# Shaping a nanobody against a snake DUF4939 protein

The starting design is a nanobody that rests its three CDR loops and part of its framework against the helices and loops of its target, a DUF4939 domain-containing protein from Elapidae.

Target sequence: NEGGGRVSKLALPPAPPVRKSPVSMPEKFSGQMDKFPAFMGQCQLFISLRPEDFPTDRSKVGFMISLLTGQAANSATPLLVQDSPLLNHFQGFLQQMRVIWLHSESFWIKS

Starting nanobody: EVQLVESGGGVVQPGGSLRLSCVASRIISSLDFMAWYRQTPGNQRDWLATIFSGDITIYADSVKGRFTVSRDNAKNTVYLQMNSLRPEDTALYYCRDLERGYWGQGTLVTVSS

Backbone model:
């Protein structure tokens, strides 16, 4: 019983991570529409492999917003200024990103 | 090998304040994705706050308005300012490098009269 019932003063922190993250940090996204699907996939993969690091939808949304630059960051600024409910609703945030960056790719819809 | 070192813990009365520091070793080249957690005996580790690049911060509801996370890149240090402390804030506090997965060793905060 590693942490329970022992005389440790507090429950010990978990051991160092079993492994380093198996995926690199996603590349920042500046609004280049052809790179948006990869950005979405990289973010979702990174999040899925570390559930304990993303305990809330807000933590997942904050992570993705922190990786935005340029025009993409500008699209997220109103959410932050207004403390939008979308900050707390990960799937809603993803859908808004798709509307902004996939919706603008009319080729994707017609192909 | 220790990559993150927390300090600043101690004993404080309810309503008091403490500022925790987390100094990262030189192998941690950026503090773009850092978080604070706390743990009490026999319980799971509770997330408290995360600071991302661009100084975007988020907080658990239990500490929002009382705790503030910040960063000083020149000193390779992340801080947790804890105000209006309560007995339920008594815990071992950890920082974590979310990019690389490292944990600190923890600093003890005791809030008691």
């Amino acid at each position: 019983n590693e942490g329970g019932g022992r005389v440790s003063k507090l429950a010990l922190p978990p051991a160092p991570p079993v492994r380093k993250s198996p995926v690199s940090m996603p590349e920042k996204f500046s609004g280049q529409m052809d790179k948006f699907p990869a950005f979405m996939g990289q973010c979702q993969l990174f999040i899925s492999l570390r559930p304990e690091d993303f305990p809330t939808d807000r933590s997942k949304v904050g992570f993705m917003i922190s990786l935005l630059t340029g025009q993409a960051a500008n699209s997220a600024t109103p959410l932050l200024v207004q403390d939008s409910p979308l900050l707390n609703h990960f799937q809603g945030f993803l859908q808004q990103m798709r509307v902004i960056w996939l919706h603008s790719e009319s080729f994707w819809i017609k192909s | 090998e220790v990559q993150l070192v927390e300090s600043g813990g101690g004993v404080v009365q309810p309503g008091g304040s403490l500022r925790l520091s987390c100094v990262a070793s030189r192998i941690i080249s950026s503090l773009d994705f850092m978080a604070w957690y706390r743990q009490t005996p026999g319980n799971q580790r509770d997330w408290l706050a995360t600071i991302f690049s661009g100084d975007i911060t988020i907080y658990a509801d239990s500490v929002k308005g009382r705790f503030t996370v910040s960063r000083d890149n020149a000193k390779n240090t992340v801080y947790l300012q804890m105000n209006s402390l309560r007995p339920e804030d008594t815990a071992l506090y950890y920082c974590r490098d979310l990019e690389r997965g490292y944990w600190g060793q923890g600093t003890l905060v005791t809030v008691s009269s």

All structures here are computational predictions, and all outcomes are calculated from their interfaces rather than measured. Residues are numbered sequentially along each chain, not by an antibody scheme.

The binder's F33 sits among target M25, F46, F54 and F63, while CDR2 lies along the target helix from R58 to S66. In CDR3, R96 forms a salt bridge with target D53. From the framework, Y37 hydrogen-bonds to the backbone of target E52, and W47 covers target P55.

## CDR2 on the helix, CDR3 alongside

What does I56F do in CDR2, where the isoleucine touches target I65 and S66?

The variant outperforms the start in silico and becomes the running best. The pose shifts, F56 meets target G62 and L80, and binder Y102 reaches target V18. The larger ring probably finds nonpolar surface beyond the isoleucine's reach.

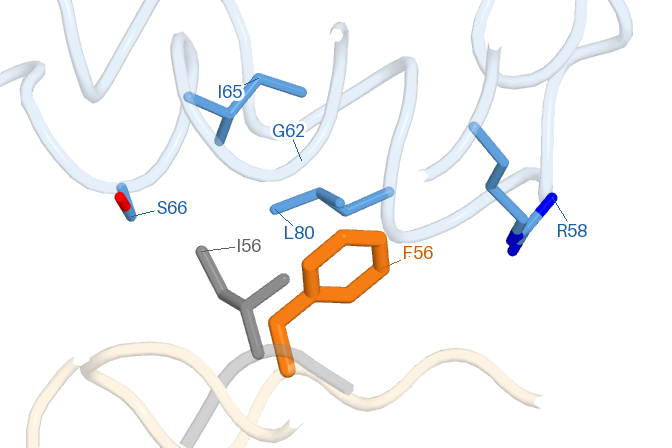
I56F is shown with the old side chain gray, the new one orange, and target R58, G62, I65, S66 and L80 blue. Throughout, dashed lines are the polar contacts of just the one model drawn; some don't hold up in repeat predictions, and the text doesn't count them.

How do I58T and R96L fare, given that I58 lies against target R58 and S59, and R96 pairs with target D53?

They are strongly disfavored by the calculation, and no reliable pose emerges. Leucine cannot keep the salt bridge and threonine offers less nonpolar surface, so either loss could be responsible.

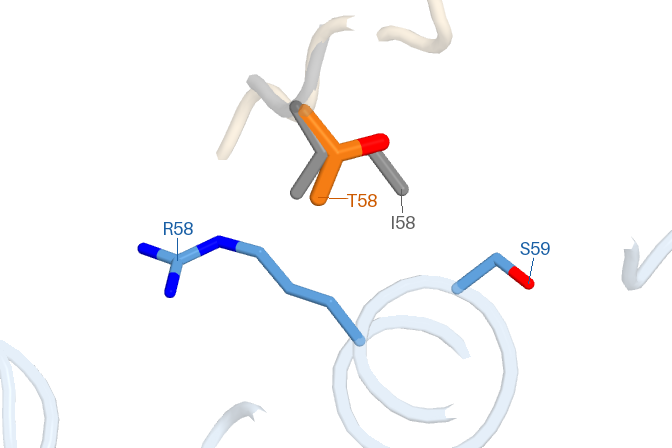
I58T is laid onto the earlier design's pose beside target R58 and S59.

What if F52S replaces the ring against target G62, F63 and S66, while E99D shortens the side chain touching target M25?

The pair is expected to reduce affinity sharply. The binder cannot be placed with confidence, perhaps because serine leaves that helix surface uncovered.

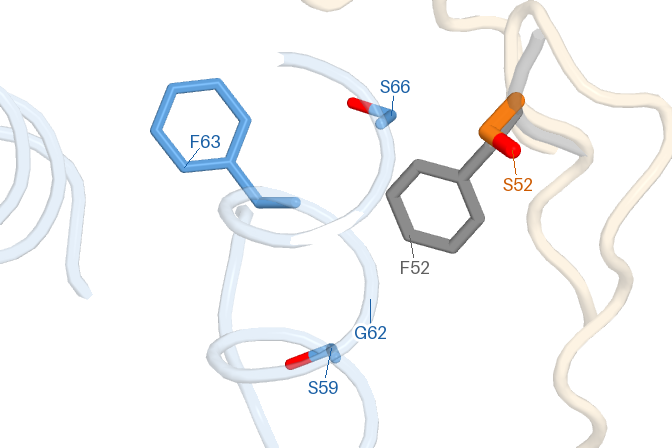
F52S is overlaid on the earlier pose near target S59, G62, F63 and S66.

And F52M at the same spot, with L98E at a residue that touches target D53 and makes a backbone hydrogen bond with target R50?

This variant underperforms badly in silico, with no dependable pose. A glutamate beside target D53 may be repelled, and losing the ring may add to the cost.

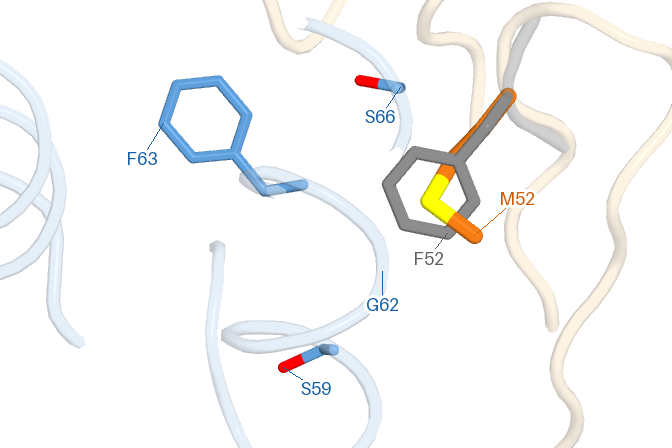
F52M is placed on the earlier pose with target S59, G62, F63 and S66.

What comes of I58Q and E99V, where I58 meets target R58 and S59, and E99 meets target M25?

Together they are predicted to destabilize the complex greatly, leaving its arrangement uncertain. Glutamine may fit the helix less snugly than isoleucine, but its effect cannot be separated from the valine's.

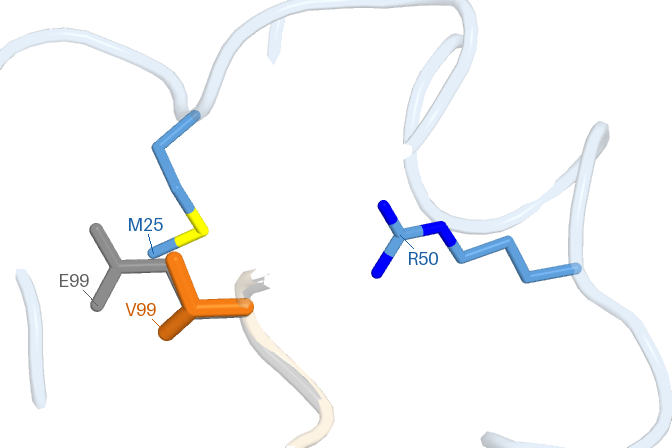
E99V is superimposed on the earlier pose near target M25 and R50.

How about F52Y, on the ring facing target G62, F63 and S66, with L98I beside target R50 and D53?

The calculation favors this pair, and both changes join the running best. Y52 keeps the ring's contacts and adds a hydrogen bond to the backbone of target S59, a plausible source of the gain. I98 stays on target D53 without the backbone bond, while binder F33 trades target F54 for S66 and L67.

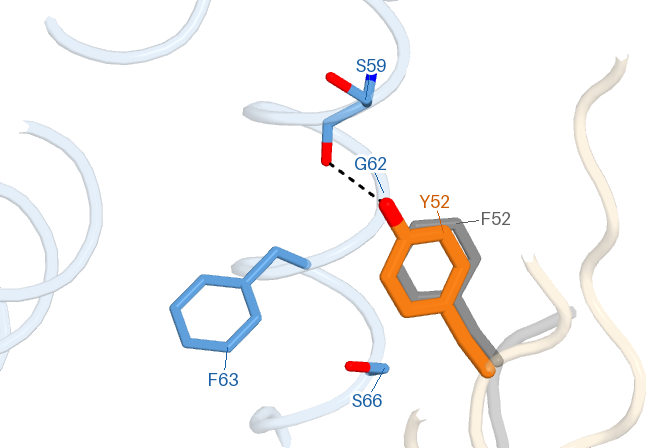
F52Y appears with target S59, G62, F63 and S66.

## The rim of CDR2 and the CDR3 loop

What follows from S53L, F56I and R100Q, when S53 hydrogen-bonds to the backbone of target S66, F56 touches target G62 and L80, and R100 grazes target R19?

The trio is expected to enhance affinity and is carried forward. L53 leans on target S66, I56 returns to target I65 and S66, and Q100 brushes target V18, K20 and S21. Binder R96 and I98 gain packing against target D53 and F46 respectively, though F33 leaves target S66. Closer CDR3 packing may help, but no single change can be credited.

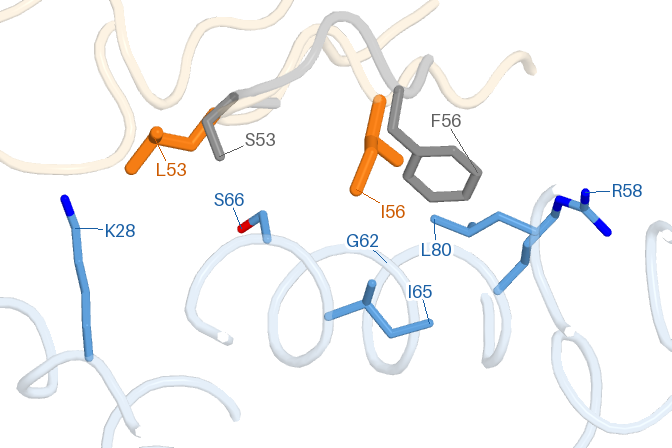
F56I and S53L are drawn with target K28, R58, G62, I65, S66 and L80.

What happens when I98L and Q100R restore the starting residues, replacing an isoleucine on target F46 and D53 and a glutamine skimming target V18, K20 and S21?

The variant falls far behind the running best in silico. L98 keeps target D53 but loses F46, R100 grazes target R19, and binder Y52 loses its packing against target S59. Isoleucine's branching may suit this site better, although the arginine could also matter.

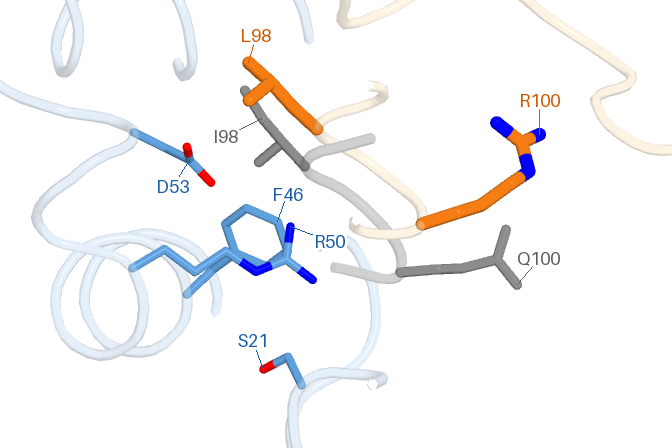
I98L and Q100R are shown with target S21, F46, R50 and D53.

What do L31I and G101R bring, where L31 has no lasting target contact and G101 only just reaches target V18?

They are predicted to stabilize the complex, and both enter the running best. In a shifted pose, R101 forms a salt bridge with target E52 and lies against target R50. Binder E99 gains a backbone hydrogen bond with that R50, while R96 loses packing on target D53. The new contacts seem to outweigh the cost of bringing two arginines together.

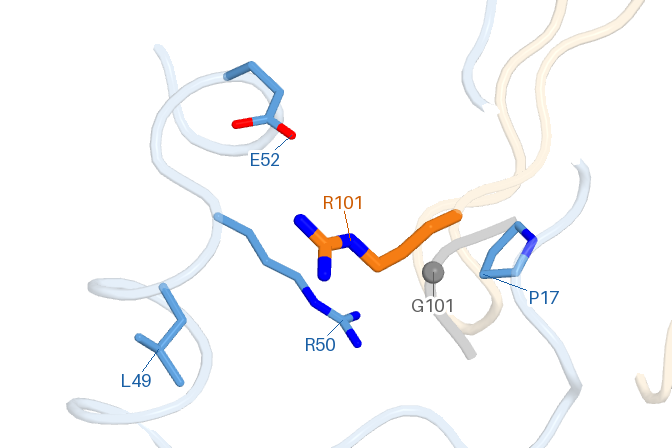
G101R is seen among target P17, L49, R50 and E52.

## CDR1, the helix face and the acidic patch

How do S29T, Y52L and Q100R compare, given that S29 has no steady partner, Y52 bonds to target S59 and covers G62, F63 and S66, and Q100 brushes target R19?

The calculation disfavors them. The binder shifts, and L53 gains contact with target S66, but L52 touches only target G62 and F63. Neither T29 nor R100 holds a contact. Losing the tyrosine's ring and hydrogen bond is a likely cost.

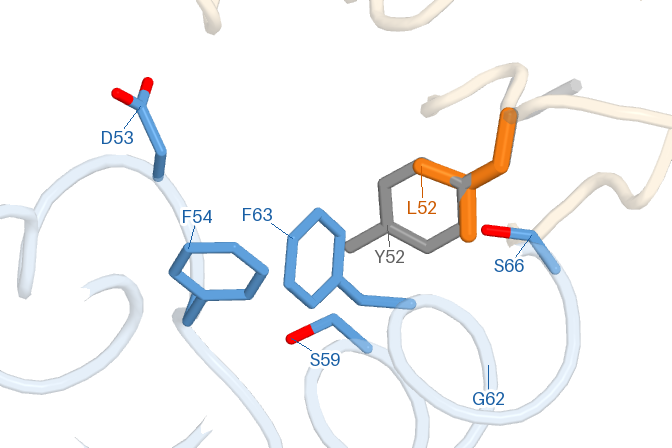
Y52L is drawn with target D53, F54, S59, G62, F63 and S66.

What if those same residues instead undergo S29Y, Y52M and Q100D?

This variant also underperforms in silico. As the pose moves, Y29 spreads over target R19 through P22, M52 touches target S59, G62 and F63, and D100 grazes target P22. Binder L53 reaches target S66, and R101 bonds to the backbone of target L49. These additions apparently fail to make up for Y52.

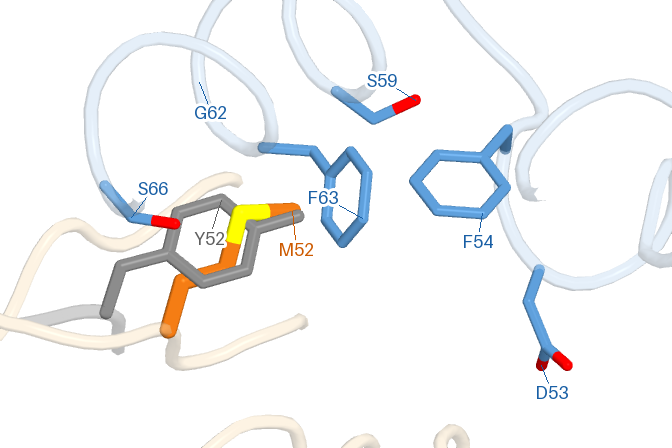
Y52M appears beside target D53, F54, S59, G62, F63 and S66.

What about I27Y, R96Y and E99W, where I27 lacks a stable target contact, R96 bridges to target E52 and D53, and E99 engages target M25 and R50?

A large drop in affinity is expected. In an altered pose, Y27 still finds no partner, Y96 touches and hydrogen-bonds to target D53, and W99 keeps only target M25. Binder R101 pairs with target D53 and Y102 meets target V18, but Y37 loses its bond to that D53. A neutral tyrosine is probably a poor substitute for arginine at this acidic patch.

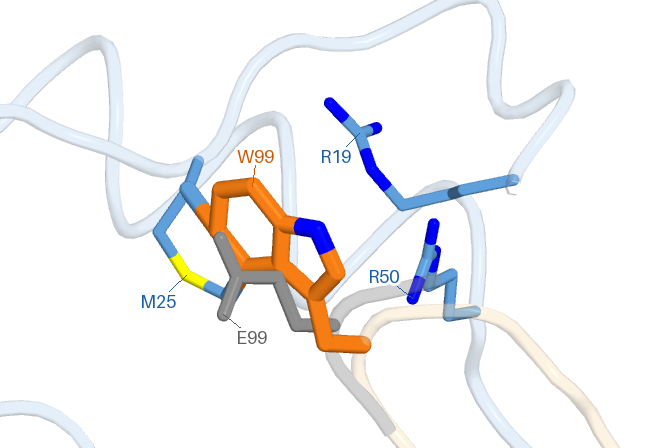
E99W is shown near target R19, M25 and R50.

How do R96S and I98L play out, changing that bridging arginine and the isoleucine that contacts target R50 and D53?

They are heavily disfavored by the calculation, which yields no trustworthy pose. Lost charge pairing would fit every replacement of R96 tried, though none was made alone.

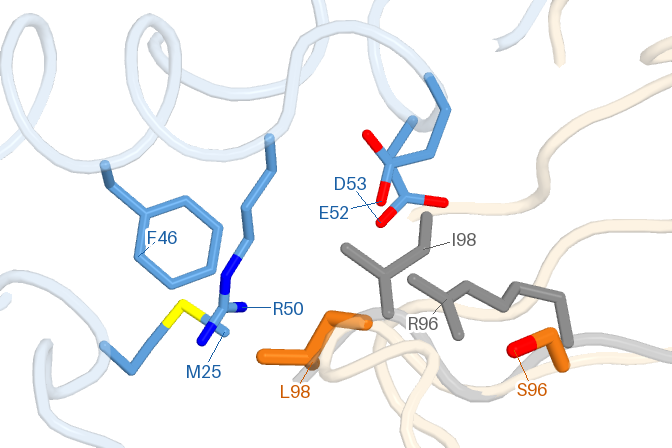
I98L and R96S are laid onto the earlier pose with target M25, F46, R50, E52 and D53.

What does I56R do by itself, where isoleucine rests on target I65 and S66?

It is predicted to destabilize the complex severely, and the binder's placement becomes uncertain. Isoleucine and phenylalanine both fit here, suggesting a nonpolar site that tolerates a positive charge poorly.

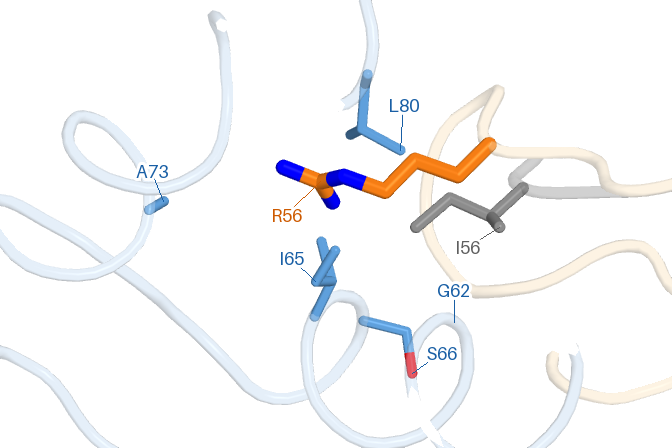
I56R is drawn among target G62, I65, S66, A73 and L80.

And S29G, at a CDR1 position without a persistent target contact?

The variant performs about equally in silico, so the running best keeps S29. The pose shifts, but G29 likewise has no steady partner, which may explain the indifference.

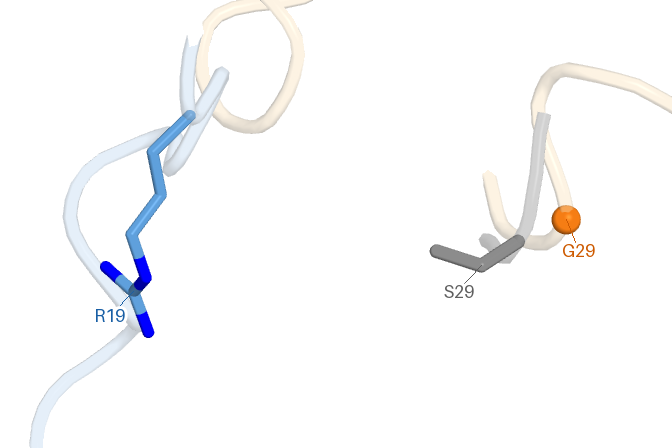
S29G is shown with target R19.

What results from Y52G and I98V, where Y52 covers the target helix from S59 to S66 and I98 meets target R50 and D53?

The pair is expected to reduce affinity greatly and gives no convincing pose. Both side chains shrink, probably removing packing from the helix and the acidic patch at once.

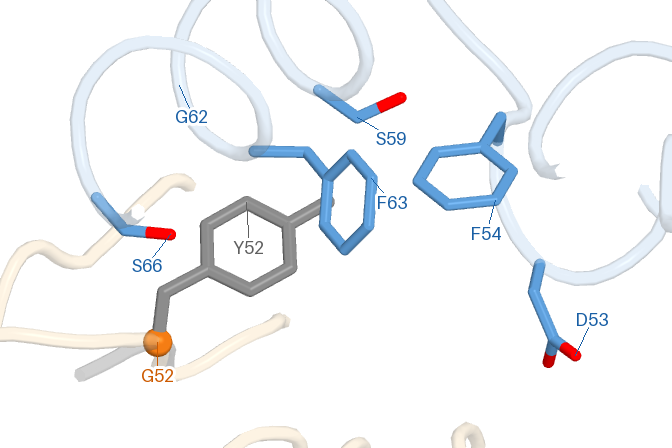
Y52G is overlaid on the earlier pose with target D53, F54, S59, G62, F63 and S66.

## The interface as a whole

The best design overall carries L31I, F52Y, S53L, L98I, R100Q and G101R, with position 56 back at isoleucine. It far outperforms the start in silico, and its interface is predicted with confidence.

Final nanobody: EVQLVESGGGVVQPGGSLRLSCVASRIISSIDFMAWYRQTPGNQRDWLATIYLGDITIYADSVKGRFTVSRDNAKNTVYLQMNSLRPEDTALYYCRDIEQRYWGQGTLVTVSS

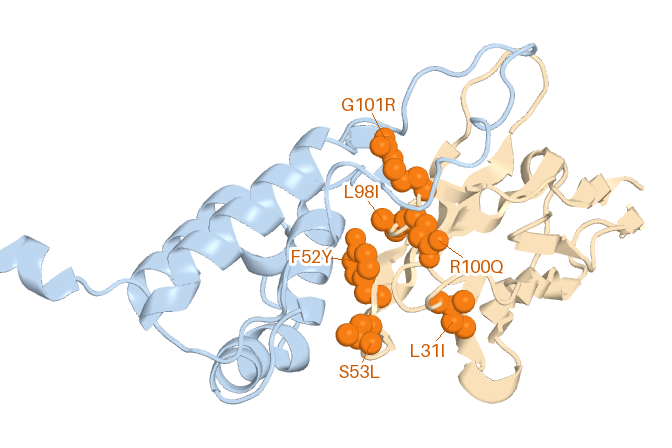
The whole final complex shows the target in pale blue and the binder in pale orange, with side chains that differ from the start as orange spheres.

Along the target's R58 to S66 helix, the predictions favor an aromatic residue at binder position 52, preferably tyrosine, flanked by nonpolar side chains at 56 and 58. At the target's acidic E52 and D53, they favor arginines at binder positions 96 and 101, with isoleucine at 98. Binder F33, Y37, W47 and E99 complete the modelled interface, while position 29 appears to offer little.

The predictions argue against arginine at binder position 56. Less directly, since these changes came in combinations, they also discourage removing the ring at 52 or the charge at 96, replacing E99, and putting a polar residue at 58 or an acid at 98.